# Mutating a nanobody against a DUF1876 protein

The target is a DUF1876 domain-containing protein from Streptomycetaceae, and the sequence may cover just one of its domains. The binding site spans a strand, the loop that follows it and a neighboring helix.

Target: MRLRFIAKDPESPDGDSSTVWVDEENSDLVIQGLKADDGTEEECRRTGRIPEHEGVFRVPARMVRALREACDVAERGADRRTAEGHGTDGRSPGDA

Starting nanobody: QVQLVESGGGLVQAGGSLRLSCAASGFISEVLQAWWYRQAPGKEREWVAAISPLGLATWYADSVKGRFTISRDNAKNTVYLQMNSLKPEDTAVYYCNVLASLRDGRVEQYWGQGTQVTVSA

The predicted pose of the binder on its target:
Amino acid sequence: MRLRFIAKDPESPDGDSSTVWVDEENSDLVIQGLKADDGTEEECRRTGRIPEHEGVFRVPARMVRALREACDVAERGADRRTAEGHGTDGRSPGDA
Amino acid sequence: QVQLVESGGGLVQAGGSLRLSCAASGFISEVLQAWWYRQAPGKEREWVAAISPLGLATWYADSVKGRFTISRDNAKNTVYLQMNSLKPEDTAVYYCNVLASLRDGRVEQYWGQGTQVTVSA
Repeated sequence: MRLRFIAKDPESPDGDSSTVWVDEENSDLVIQGLKADDGTEEECRRTGRIPEHEGVFRVPARMVRALREACDVAERGADRRTAEGHGTDGRSPGDA
Repeated sequence: QVQLVESGGGLVQAGGSLRLSCAASGFISEVLQAWWYRQAPGKEREWVAAISPLGLATWYADSVKGRFTISRDNAKNTVYLQMNSLKPEDTAVYYCNVLASLRDGRVEQYWGQGTQVTVSA
């Protein structure tokens, strides 16, 4: 698994602030964020269950541009894998 | 391992402009995200601007929006802060901070020594 760094919350540079990556193998977004407080989780539960193995977290509004960039990066990666997968079995760069 | 060299500070009259540079060198593969901070005498250090690794996302403190522009030249591992319409309250030591990818794959944060900006009325 290789994570491509997209951005870190600009107001806290010490490594414990919100951060976004793109997983280069599958184009998932990987997000470090603040765990939601109980009130926020209660509100979220009005529209569905929150299983114990899942969490709710906040991404501050100042990170919205970073999330947009992450989405663009993830979509370009996914499109490239679809295009590269057409007509071939090998997907690893070392197979070429 | 990594050295950050800030330059471009100085004395300028209100309404003037300065361009700060922060060049990274040493055991570095890439500058990832970068920030500018400033600290005036007797005050806490405050964040001023930040830029993502590709330069597509930029952020500014409210006090500098519209006047300051952060940019980067990744071929030179250098980050810039263009400061226009300077005010006496912009007087401070300006610090560069970067998240860097090292040549051995580690990711570490580094601070520069700071450059003085003085804006006279």

Residues are numbered sequentially along each chain, not by an antibody scheme. All structures and outcomes here are computed predictions, with no affinity measurements behind them.

At the start, the nanobody's Leu32, Gln33, Pro53 and Leu99 gather around Phe5 on the target's strand. Its Trp35, Trp47, Ala50 and Trp59 surround Pro10 in the target's loop, while CDR2 reaches the helix at Arg62, Arg65 and Glu69. Each mutant is compared with the baseline, the best design up to that point.

## A50M

A50M, in CDR2, is predicted to be deleterious. Ala50 rests against the target's Pro10, whereas the methionine mutant cannot be placed reliably on the target. There may be too little room for a longer side chain.

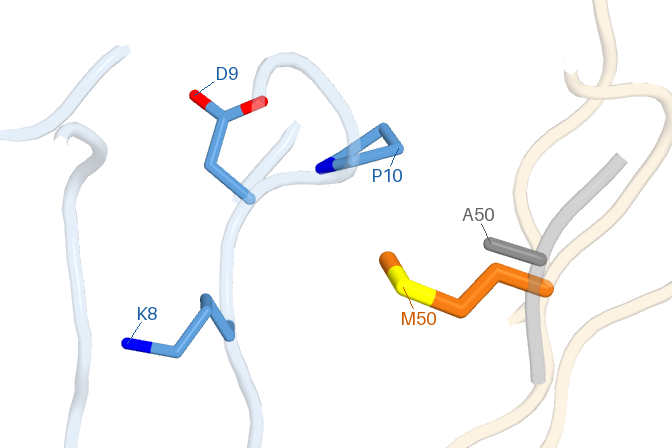
A50M near the target's Lys8, Asp9 and Pro10, with the old side chain in gray, the new one in orange and target residues in blue. Dashes in these pictures mark polar contacts in a single prediction; only those that persist from model to model count as bonds in the text.

## Q109S

Q109S is predicted to be neutral. Neither glutamine nor serine makes lasting contact with the target from this CDR3 position, so the baseline keeps Gln109.

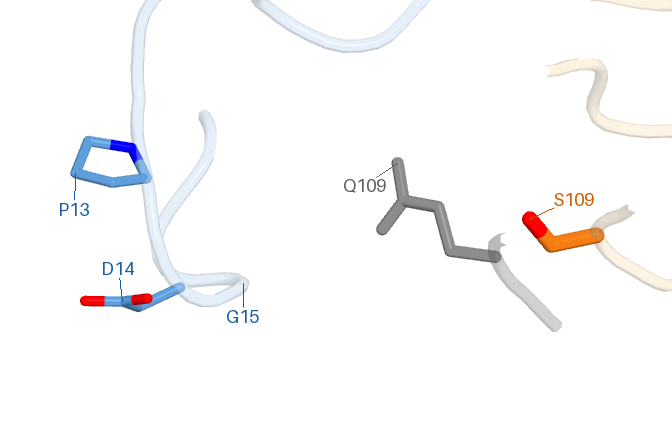
Q109S with the target's Pro13, Asp14 and Gly15.

## Q33E

With Q33E in CDR1, the modelled interface deteriorates. Gln33 lies against the target's Phe5 and Lys8 and hydrogen-bonds to the Lys8 backbone, but the mutant has no dependable binding pose. Glutamate has a similar shape, yet adds a charge and lacks the amide's hydrogen-bond donor. Either difference could matter.

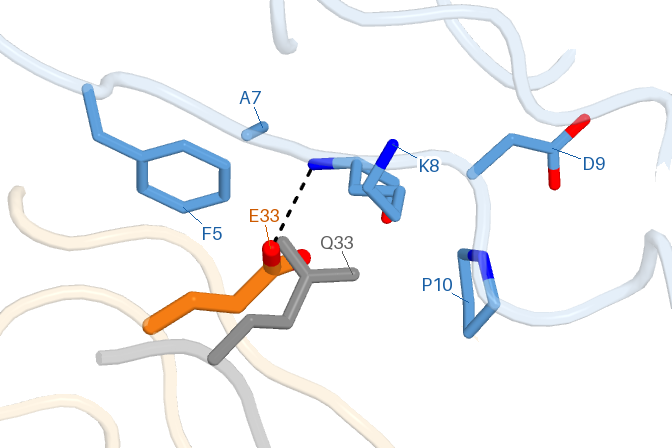
Q33E with the target's Phe5 and Ala7 through Pro10.

## L56D

L56D, in CDR2, is predicted to be harmless but brings no gain. Like leucine, aspartate touches the target's Glu69, although it puts one negative charge near another. That tolerance suggests the leucine side chain contributes little. The baseline is unchanged.

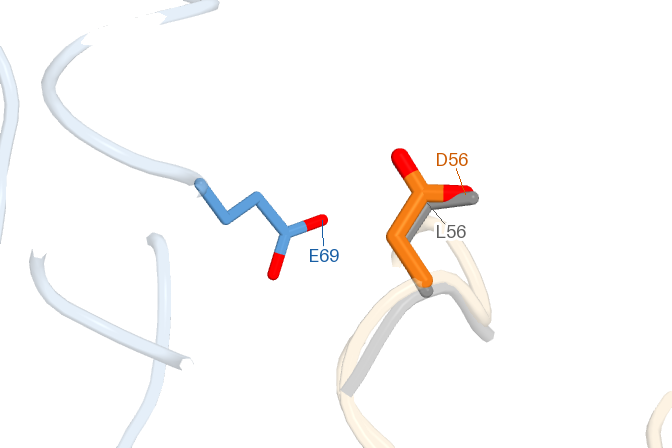
L56D beside the target's Glu69.

## L56G

L56G is expected to enhance affinity greatly. Leucine's side-chain contact with the target's Glu69 gives way to a hydrogen bond from the nanobody's backbone. Glycine's flexibility and lack of bulk may let the loop settle into the right geometry for this bond. L56G joins the baseline.

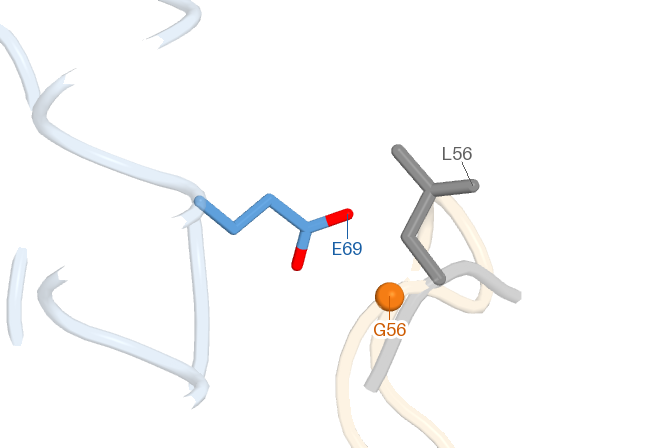
L56G beside the target's Glu69.

## L54Y

L54Y is predicted to be harmful. In the baseline, Leu54 of CDR2 leans on the target's Glu69. Tyrosine keeps that contact and also touches and hydrogen-bonds to the target's Arg4, but the nanobody's Gly56 loses its bond to Glu69. The new contacts apparently do not make up for that loss.

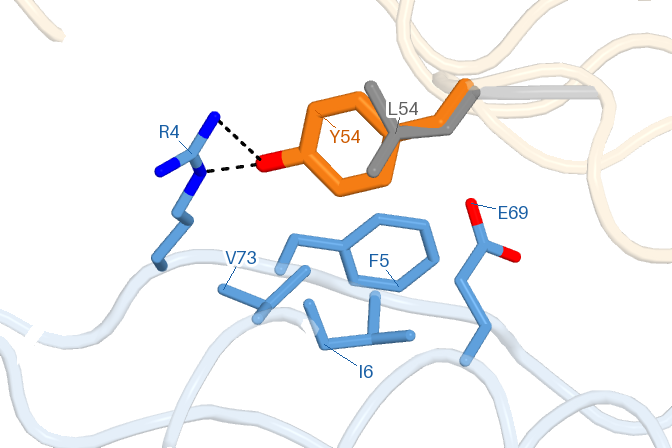
L54Y with the target's Arg4, Phe5, Ile6, Glu69 and Val73.

## G56R

G56R is expected to reduce affinity. Arginine lies against the target's Glu69 and forms a salt bridge with Asp72, while approaching the like-charged Arg76. The backbone hydrogen bond from position 56 to Glu69 disappears, again suggesting that this bond matters.

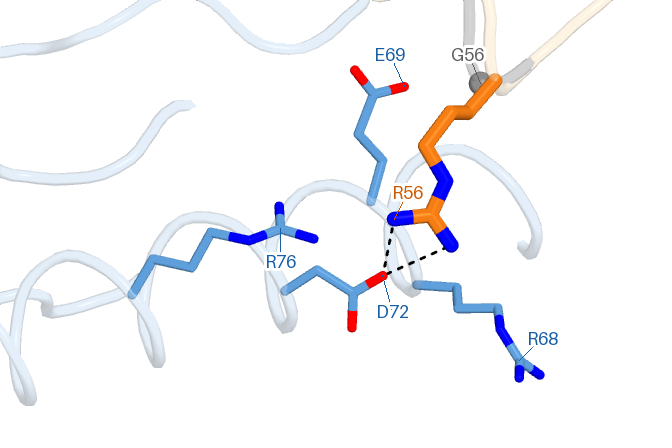
G56R with the target's Arg68, Glu69, Asp72 and Arg76.

## A57R

The modelled interface deteriorates with A57R. Ala57 of CDR2 nestles against the target's Arg65 and Ala66, whereas arginine turns to Glu69 and forms a salt bridge. The nanobody's Ser52, Leu54 and Gly56 all lose their hold on that glutamate. Its Trp35 and Tyr37 gain contacts around the target's loop, but these seem a poor trade for the network at Glu69.

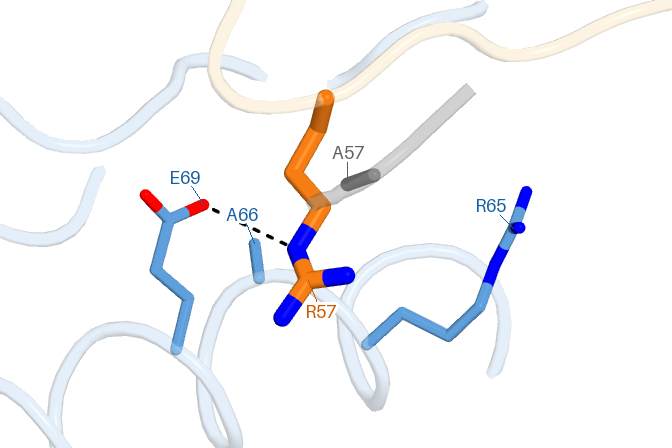
A57R with the target's Arg65, Ala66 and Glu69.

## L54K

L54K is predicted to be deleterious. Leucine's contact with the target's Glu69 is lost, and lysine brings a positive charge close to the target's Arg4. The nanobody's Tyr37 gains contact with the target's Pro13, but Ala57 and Trp59 each lose some packing against the helix. Repulsion may be nudging the loop out of place.

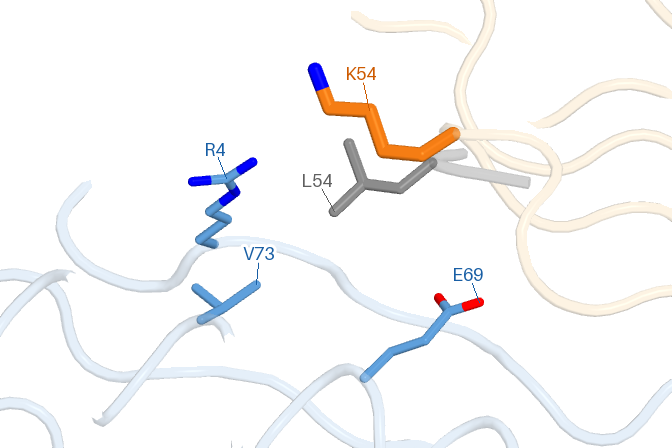
L54K with the target's Arg4, Glu69 and Val73.

## W59S

W59S is expected to reduce affinity. Trp59 of CDR2 spans the target's Pro10 and Arg62 and hydrogen-bonds to the Arg62 backbone, while serine reaches only Pro10. The nanobody's Trp47 and Thr58 form new hydrogen bonds, but these apparently cannot replace a large ring that links the target's loop and helix.

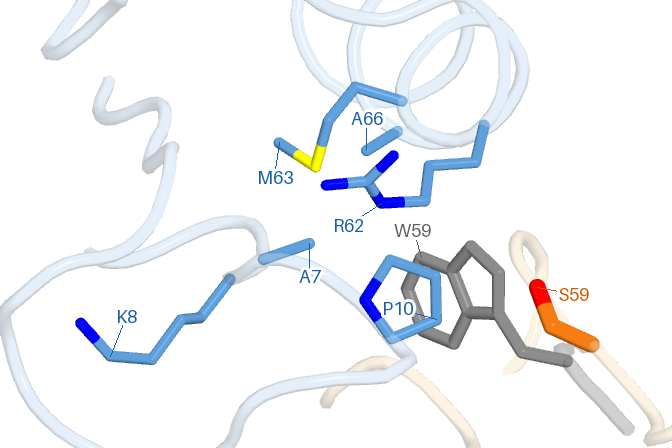
W59S with the target's Ala7, Lys8, Pro10, Arg62, Met63 and Ala66.

## A50F

A50F is predicted to be strongly deleterious. Alanine's contact with the target's Pro10 is replaced by no reliable pose at all. Together with the methionine result, this suggests a tight space that suits a small side chain.

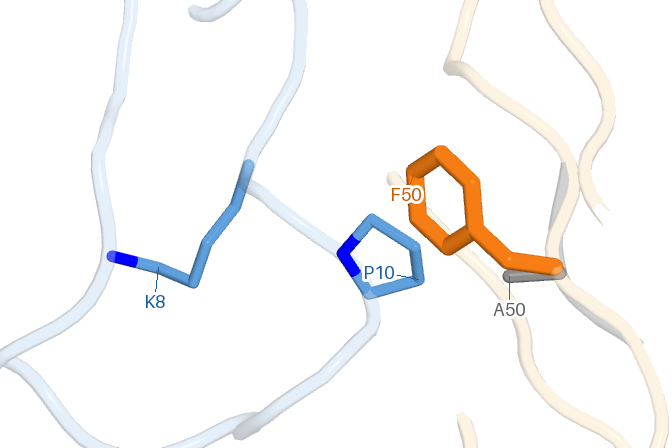
A50F laid onto the earlier design's pose, with the target's Lys8 and Pro10.

## L32R

With L32R in CDR1, the modelled interface deteriorates sharply. Both leucine and arginine touch the target's Phe5, so the contacts do not explain the drop. One possibility is the cost of moving a charge into a hydrophobic patch.

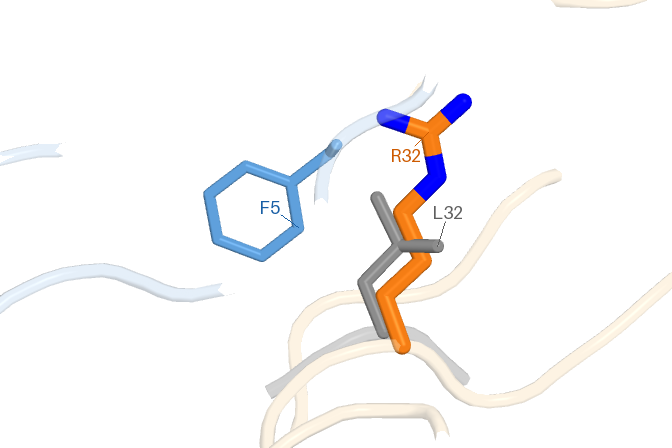
L32R beside the target's Phe5.

## P53L

P53L, in CDR2, is predicted to be beneficial. Proline sits against the target's Phe5 and Ile6, while leucine contacts Arg4 and Ile6 and forms a backbone-to-backbone hydrogen bond with Ile6. Proline has no backbone NH, so replacing it may let the loop pair with the target's strand.

Elsewhere, the nanobody's Glu30 gains a salt bridge with the target's Arg4, the Leu54 backbone bonds to Glu69, and Trp59 touches Ala66. The baseline now carries P53L/L56G.

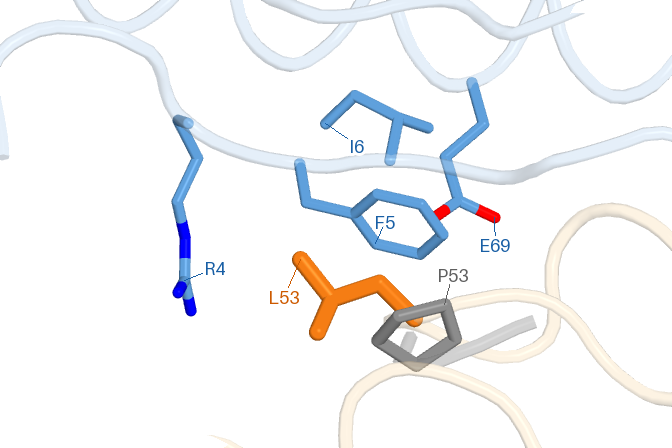
P53L with the target's Arg4, Phe5, Ile6 and Glu69.

## S52T

S52T is expected to reduce affinity substantially. Threonine keeps serine's hydrogen bond to the target's Glu69, but the nanobody's Leu53 loses its Arg4 contact and its backbone bond to Ile6. The salt bridge from Glu30 goes too, though Tyr37 and Trp47 pick up contacts on the target's loop. The extra methyl group may be enough to disturb the fit against the strand.

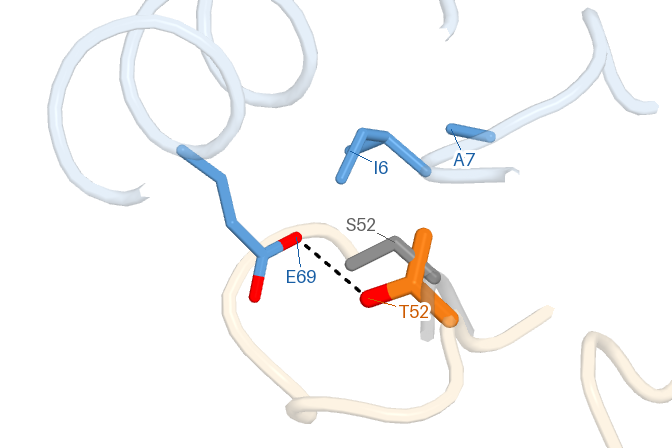
S52T with the target's Ile6, Ala7 and Glu69.

## A57F

A57F is predicted to be very harmful. Phenylalanine retains alanine's contacts with the target's Arg65 and Ala66 and extends to Ala7 and Glu69. However, the nanobody's Ser52 loses its bond to Glu69, and its Glu30 and Leu53 let go of Arg4. Despite added contacts on the target's loop, the ring seems to displace more useful interactions than it creates.

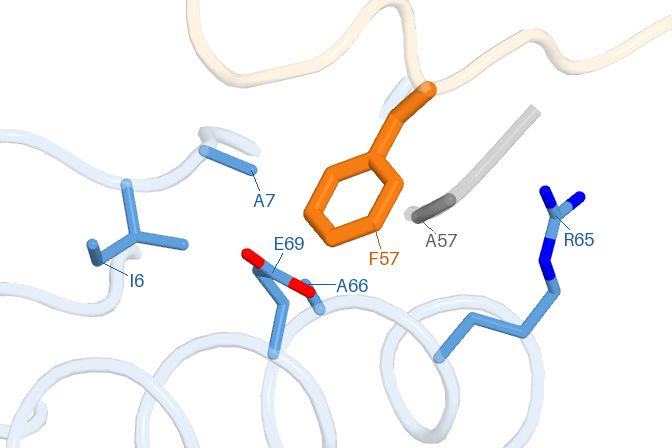
A57F with the target's Ile6, Ala7, Arg65, Ala66 and Glu69.

## A57S

The modelled interface deteriorates markedly with A57S. In place of alanine's packing, serine hydrogen-bonds to the target's Glu69 and the Ala66 backbone. Meanwhile, the nanobody's Leu53 loses its contacts with the target's Arg4 and Ile6, including the backbone bond. Serine is small, so bulk cannot be the whole story at position 57. Each replacement instead appears to upset how the rest of CDR2 sits.

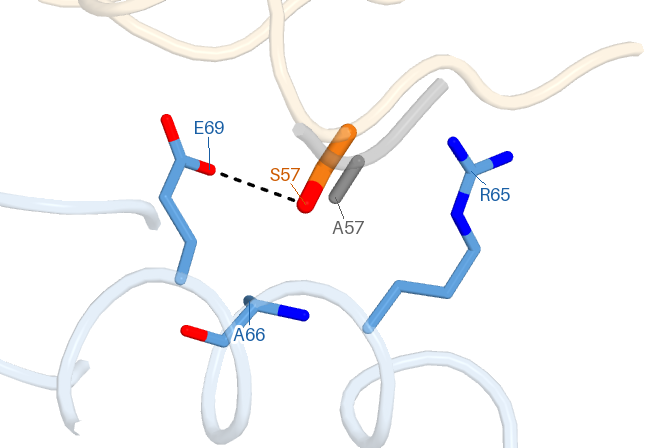
A57S with the target's Arg65, Ala66 and Glu69.

## G56R on the P53L/L56G baseline

On this baseline, G56R is predicted to be neutral. Arginine again touches the target's Glu69 and forms a salt bridge with Asp72, but now the backbone bond to Glu69 survives. The nanobody's Trp35 loses its contacts with the target's Pro10 and Pro13, while Trp47 gains one with Glu11.

The contrast with the earlier G56R mutant suggests that the backbone bond matters more than glycine itself. With no gain, Gly56 stays.

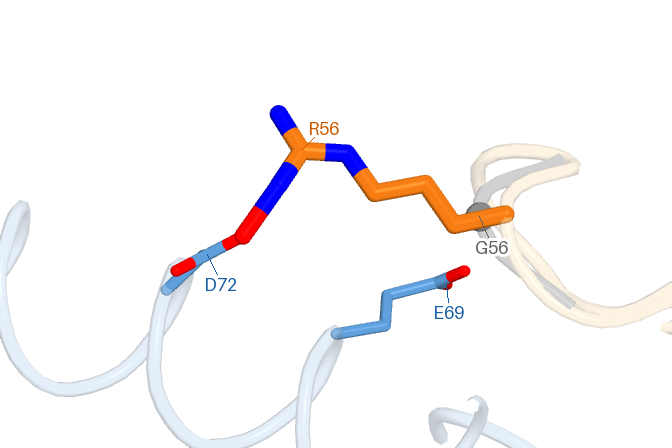
G56R with the target's Glu69 and Asp72.

## W59S on the P53L/L56G baseline

Here W59S is predicted to be strongly deleterious. Serine still touches the target's Pro10 but gives up tryptophan's packing on Ala66 and its bond to the Arg62 backbone. A new contact between the nanobody's Trp47 and the target's Glu11 seems little compensation for losing this link to the helix.

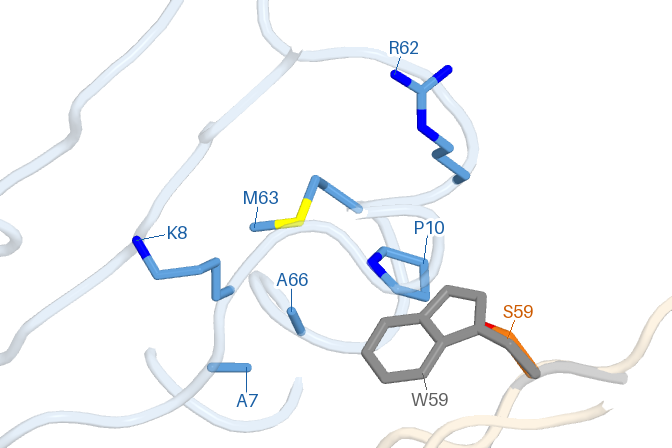
W59S with the target's Ala7, Lys8, Pro10, Arg62, Met63 and Ala66.

## The P53L/L56G design

The best design overall carries P53L/L56G. It is predicted to bind far better than the starting nanobody, with moderate confidence in the modelled interface.

Final nanobody: QVQLVESGGGLVQAGGSLRLSCAASGFISEVLQAWWYRQAPGKEREWVAAISLLGGATWYADSVKGRFTISRDNAKNTVYLQMNSLKPEDTAVYYCNVLASLRDGRVEQYWGQGTQVTVSA

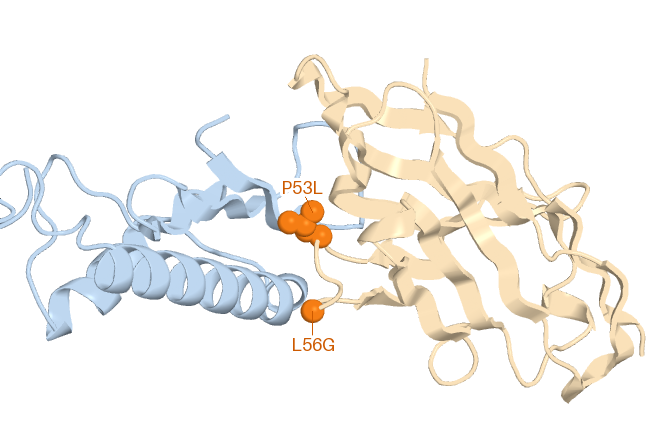
The final complex, with the target in pale blue, the nanobody in pale orange and side chains that differ from the start as orange spheres.

## What this target wants

The predictions favor a CDR2 whose backbone engages both the target's strand and its helix. Leucine at nanobody position 53 pairs with the target's Ile6, while Ser52 and the backbones of Leu54 and Gly56 hydrogen-bond to the target's Glu69. Position 54 prefers leucine to tyrosine or lysine. Glycine suits position 56, with arginine tolerated when the backbone bond survives.

Around this core, the models favor alanine at nanobody positions 50 and 57, and tryptophan at 59 to link the target's Pro10 to its helix. Against the target's Phe5, they prefer hydrophobic Leu32 and uncharged Gln33 to the charged replacements tried.

The predictions argue against bulk at position 50, even an added methyl at 52, and a positive charge at 54 near the target's Arg4. They also give little reward for new salt bridges or hydrogen bonds that come at the expense of CDR2's existing hold on the target's Ile6 and Glu69.